# Editing a nanobody against a Bacillaceae DUF1617 protein

The starting design was a 113-residue nanobody (VHH) set against a helix and the adjoining loop of a DUF1617 family protein from Bacillaceae. Every structure and outcome here was computed, and none was measured. Numbering runs sequentially along each chain, without an antibody scheme.

Target, possibly one domain of the protein: MKIAIENGKLVGCISVLEKLQIKGLKSIHRTRLANILIENLKRVSKEEEQLKKDHSKKDEKGEAIVIDGKYDVEDMDALKEDMDKFLKETVVIEGGDSPVFLKSVKQSLEESEVEWVGKESYDYAYLYEAFENSENPKEENK

Starting nanobody: QVQLQESGGGLVQAGGSLRLSCAASGNTFSFNLLGWYRQAPGKEREFVAAILRGGTKLYADSVKGRFTISRDNAKNTVYLQMNSLKPEDTAVYYCASFRRKYWGQGTQVTVSS

The binder's CDR2 lay along the target loop, with K57 and Y59 making backbone hydrogen bonds to target W116 and G118. Binder N32, L52 and L58 rested on a patch formed by target E110, W116, Y124 and Y128. From the framework, F47 met target S121 and Y122, and K64 formed a salt bridge with target E115.

## 1. S30->Y/T56->M

Binder S30, in CDR1, had no consistent target contact. T56, in CDR2, hydrogen-bonded to the backbone of target L109, E110 and S112 and lay against Y124. Predicted affinity fell far below that of the starting design.

No reliable pose emerged. Methionine lacks threonine's hydroxyl and may have been too long for the site, but the tyrosine could also have been responsible.

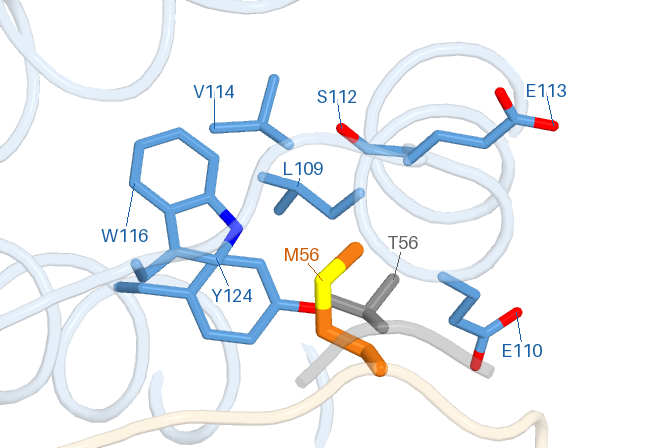
T56->M beside target L109, E110, S112 and Y124, with the old side chain gray, the new one orange and target residues blue. The close-ups each come from a single predicted structure, whose polar contacts are dashed; only those that persist from model to model count as bonds in the text.

## 2. R99->H/K101->N

In the binder's CDR3, R99 grazed target E129, N133 and P137, while K101 brushed N141. The mutant's modelled binding was greatly diminished.

It could not be placed confidently. Losing two positive charges near an acidic stretch might have mattered, though such faint contacts explain little.

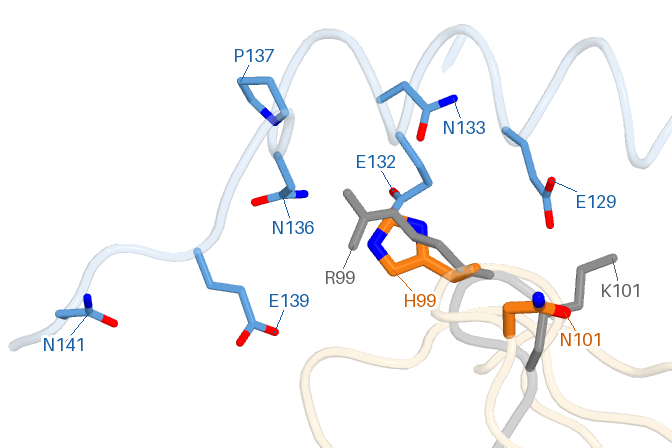
R99->H/K101->N near target E129, N133, P137 and N141.

## 3. R99->G

Here binder R99, with its light contacts to target E129, N133 and P137, was edited alone. Introducing glycine severely impaired predicted binding.

The complex had no dependable pose. Position 99 therefore mattered more than its contacts suggested, perhaps because glycine left the short CDR3 too flexible.

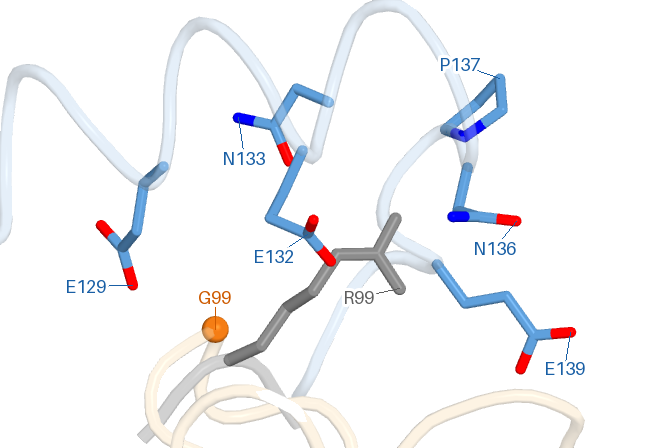
R99->G near target E129, N133 and P137.

## 4. T56->Y/R99->Q

These edits replaced binder T56, which bonded to the target backbone beside Y124, and R99, at the fringe of target E129. The computed interaction lost a great deal of strength against the starting design.

No convincing arrangement was found. A tyrosine ring may have crowded the target loop, but its effect could not be separated from the glutamine's.

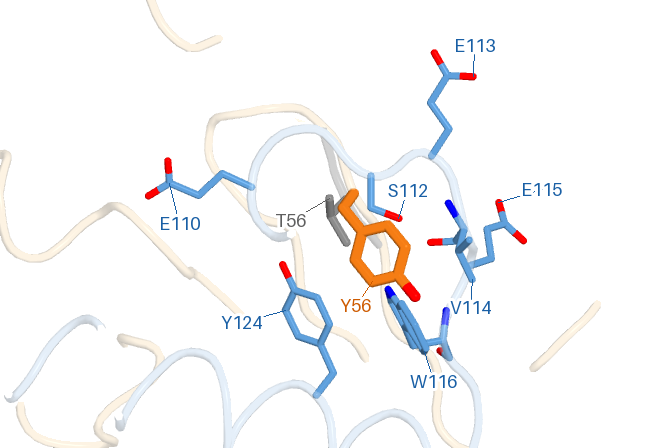
T56->Y, laid onto the earlier design's pose, near target E110, S112, W116 and Y124.

## 5. F29->S

Binder F29, in CDR1, had no lasting contact with the target. The model estimated that serine boosted binding, and this variant became the best design so far.

S29 made no lasting contact either, so the contacts did not explain the gain. An indirect effect on the shape of CDR1 is possible.

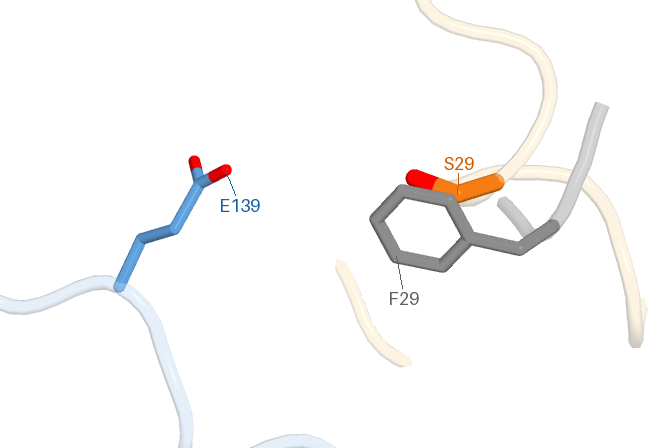
F29->S with target E139.

## 6. L52->I/T56->V

In CDR2, binder L52 now rested on target Y124 and Y128, and T56 kept its hydrogen bonds to the target backbone and its contact with Y124. This variant was predicted to perform far better than the best design so far, and both edits were carried forward.

I52 sat against target E110 and Y128, and V56 against E110 and Y124. Binder N32 also gained contact with target E132, and binder L33 with Y128 and E129. Valine has threonine's shape without its hydroxyl, so those hydrogen bonds were dispensable here. Compact, branched hydrophobic side chains probably seated well against the tyrosines, though neither edit can take the credit alone.

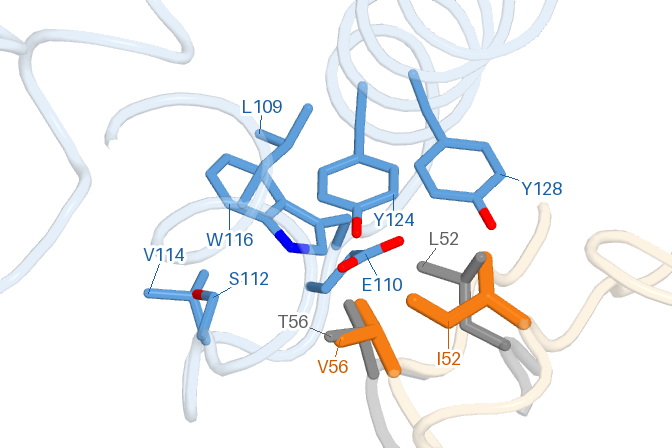
L52->I/T56->V against target E110, Y124 and Y128.

## 7. V56->N/R99->Y

Binder V56 lay against target E110 and Y124, while R99 by now made a salt bridge with target E129 and a hydrogen bond to N133. Expected affinity dropped steeply versus the best design so far.

The pose was too uncertain to read. Asparagine may have suited the nonpolar contact poorly, and tyrosine could not form the salt bridge. Either might have contributed.

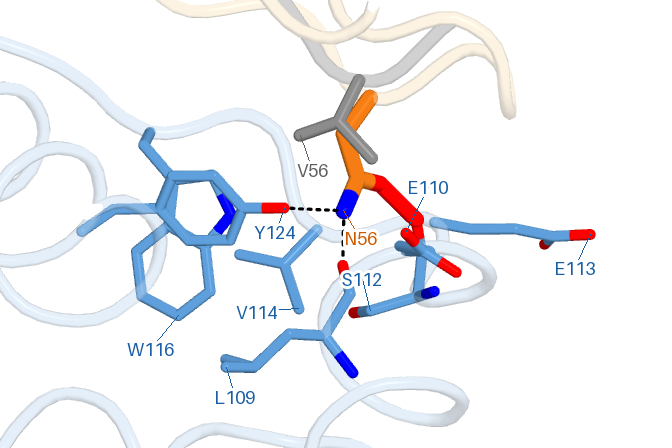
V56->N near target E110, S112 and Y124.

## 8. L33->Y/F98->W

Binder L33, in CDR1, touched target Y128 and E129, and F98, in CDR3, touched A125 and E129. Modelled binding was much reduced in this mutant.

Y33 found no steady partner, and W98 kept only A125. Contacts shifted elsewhere: binder K101 gained a salt bridge with target E139, but F47 lost target S121, I52 lost E110 and L58 lost A125. The larger rings probably disturbed the fit against the helix.

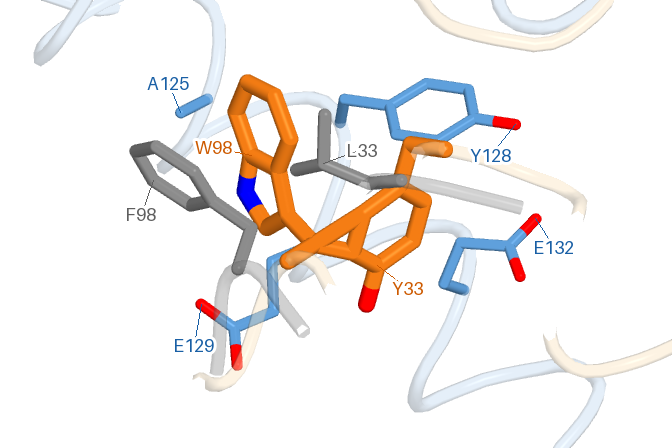
L33->Y/F98->W facing target A125, Y128, E129 and E132.

## 9. N32->L/L58->E

Binder N32, in CDR1, lay on target Y128 and hydrogen-bonded to E132. L58, in CDR2, nestled among target W116, S121, Y124 and A125. Together, the edits badly impaired computed binding.

No trustworthy pose remained. Leucine could not supply asparagine's side-chain hydrogen bond, and glutamate put a charge into a largely hydrophobic site, so both were plausible causes.

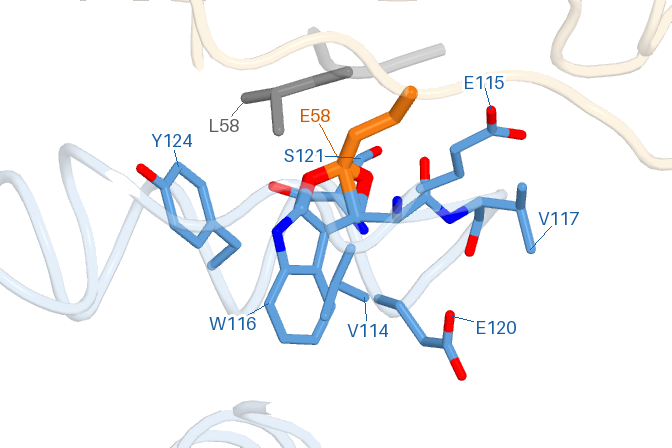
L58->E among target W116, S121 and Y124.

## 10. S30->Y/I52->R

Binder S30 only skimmed target E139, whereas I52 pressed against E110 and Y128. The predicted interaction was far weaker than that of the best design so far.

The binder had no well-defined placement. Arginine may have been too long for position 52, despite the nearby glutamate. However, S30->Y also appeared in variant 1 and could have hurt both.

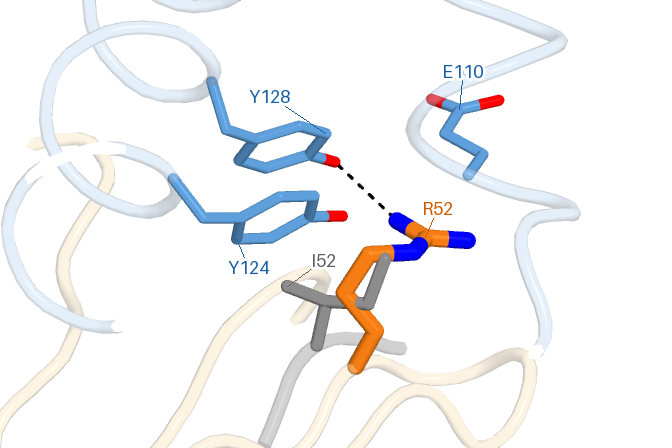
I52->R near target E110, Y124 and Y128.

## 11. V56->R/Y59->T

Binder V56 contacted target E110 and Y124, and its CDR2 neighbor Y59 used its backbone to bond with W116, G118 and S121. The model estimated a large loss of binding.

It gave no confident pose. Arginine may have overfilled a site that suited valine, or removing the ring at 59 may have unsettled the binder's strand.

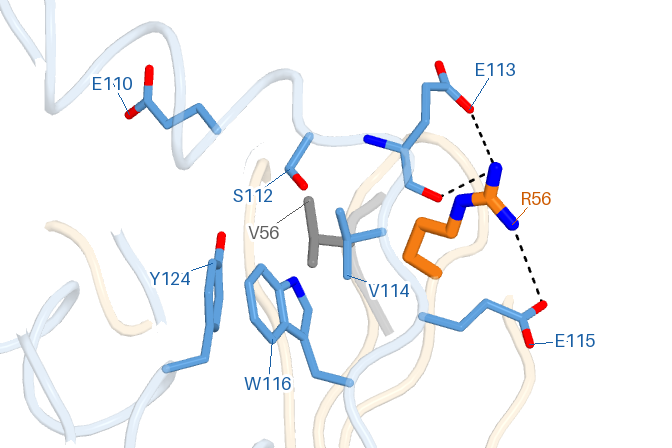
V56->R near target E110, W116 and Y124.

## 12. G54->K/R99->E

Binder G54, in CDR2, hardly reached target E110, and R99 held its salt bridge to E129 and hydrogen bond to N133. This variant performed better in the prediction than the best design so far, and took its place.

K54 lay along target E110 and formed a salt bridge with it. E99 kept a hydrogen bond to N133 and made a backbone hydrogen bond to E129, although it brought two negative charges close together. Binder N32 gained a backbone hydrogen bond to target Y128, and F98 reached N133.

The new contacts may have outweighed the repulsion, but the edits were not tested separately. A positive charge at 99 was evidently not essential in this combination.

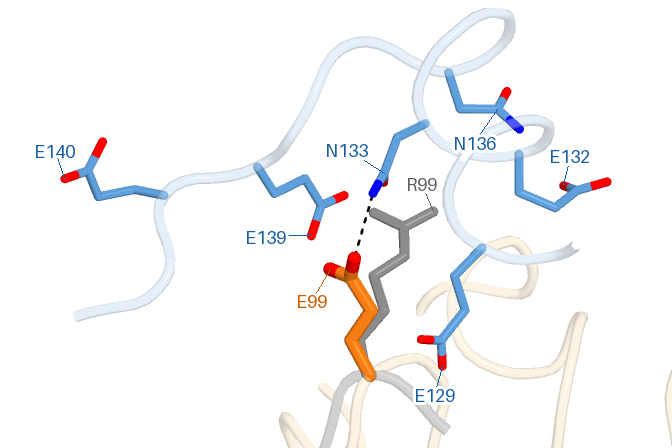
R99->E near target E129, E132 and N133.

## 13. L33->H/E99->N

Binder L33 rested on target Y128 and E129, and E99 hydrogen-bonded to E129 and N133. Predicted affinity was far lower than in the best design so far.

H33 touched and hydrogen-bonded to Y128, but N99 only grazed target E129 and E140. Binder F98 picked up target A125, while N32 lost its hold on Y128 and its hydrogen bond to E132. One new bond apparently could not offset a looser grip along the helix.

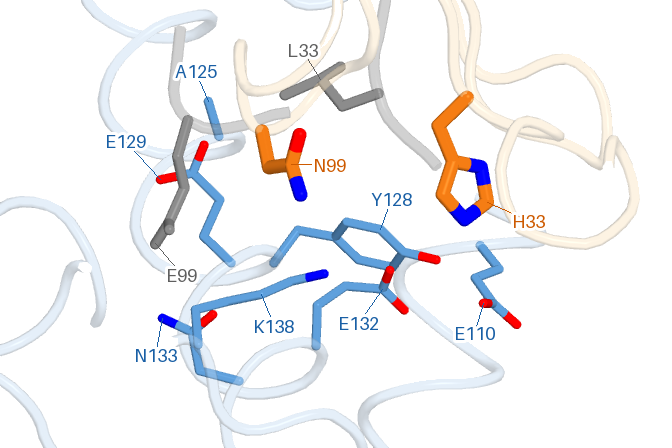
L33->H/E99->N near target Y128, E129, E132 and N133.

## 14. Y59->F/F98->V

Binder Y59 bonded through its backbone to target W116, G118 and S121, and F98 spread over E129, E132 and N133. The mutant's computed binding was diminished.

F59 kept all those backbone bonds, but V98 had no stable contact. Binder N32 and E99 lost their backbone hydrogen bonds, and L58 lost target A125. This suggests that valine was too small at 98, although the edit was not isolated.

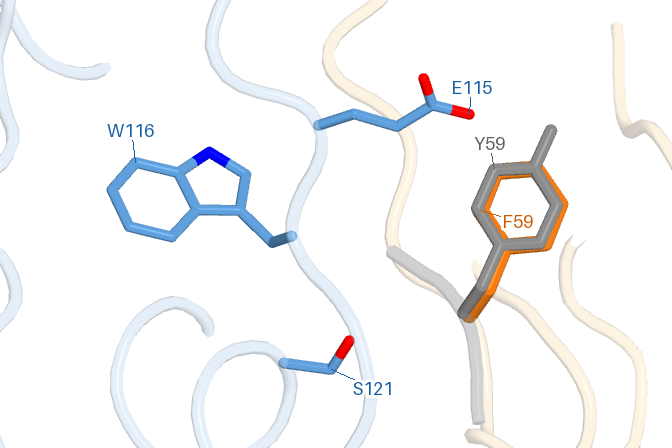
Y59->F beside target E115, W116 and S121.

## 15. K57->H

Binder K57, in CDR2, made a backbone-to-backbone hydrogen bond with target W116. Introducing histidine sharply impaired modelled binding.

H57 scarcely met W116, and binder N32 lost its contacts with target Y128. Histidine has the same backbone groups, so the side chain probably mattered indirectly, by positioning the strand or complementing the nearby acidic target loop.

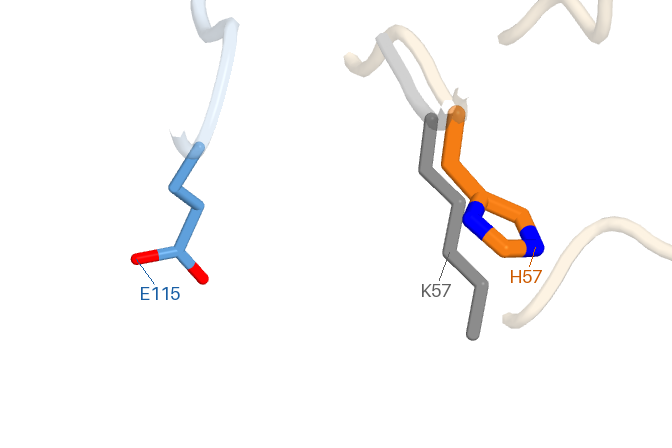
K57->H near target E115.

## What this target wants from a binder

The best design overall was variant 12, carrying F29->S/L52->I/G54->K/T56->V/R99->E. It had a confidently modelled interface and was predicted to bind far better than the start.

Final nanobody: QVQLQESGGGLVQAGGSLRLSCAASGNTSSFNLLGWYRQAPGKEREFVAAIIRKGVKLYADSVKGRFTISRDNAKNTVYLQMNSLKPEDTAVYYCASFERKYWGQGTQVTVSS

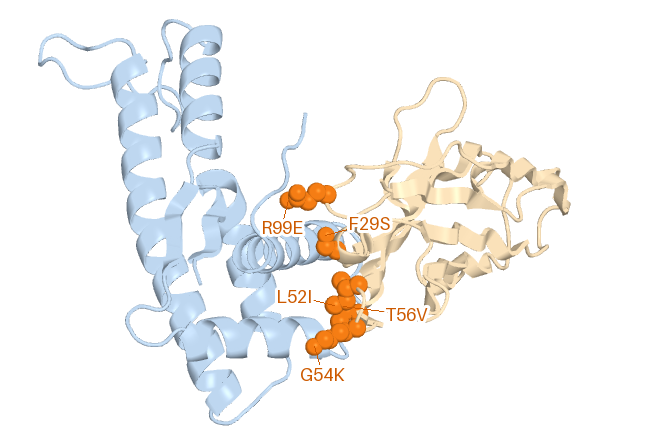
The final complex, with the target pale blue, the binder pale orange and side chains that differ from the start as orange spheres.

The predictions favor a CDR2 that pairs its backbone with target W116 and G118, using lysine at 57 and an aromatic residue at 59. Beside that pairing, they favor modestly sized hydrophobic side chains, I52, V56 and L58, over target W116, Y124 and Y128. Binder K54 and K64 supplied positive charges for target E110 and E115, while framework F47 covered S121 and Y122.

Along the helix, the favored arrangement had binder N32 hydrogen-bonding to target Y128 and E132, L33 against Y128 and E129, and F98 across E129, E132 and N133. Binder R100 formed a salt bridge with E129. Position 99 accepted arginine or, alongside K54, glutamate, both able to bond to target N133. Away from the contacts, serine was preferred to phenylalanine at 29.

The clearest things to avoid are glycine at 99 and histidine at 57, each predicted to be very costly alone. Paired edits also argue, less firmly, against long, bulky or charged replacements at 52, 56 and 58, asparagine at 56, rings at 30 and 33, and resizing the phenylalanine at 98.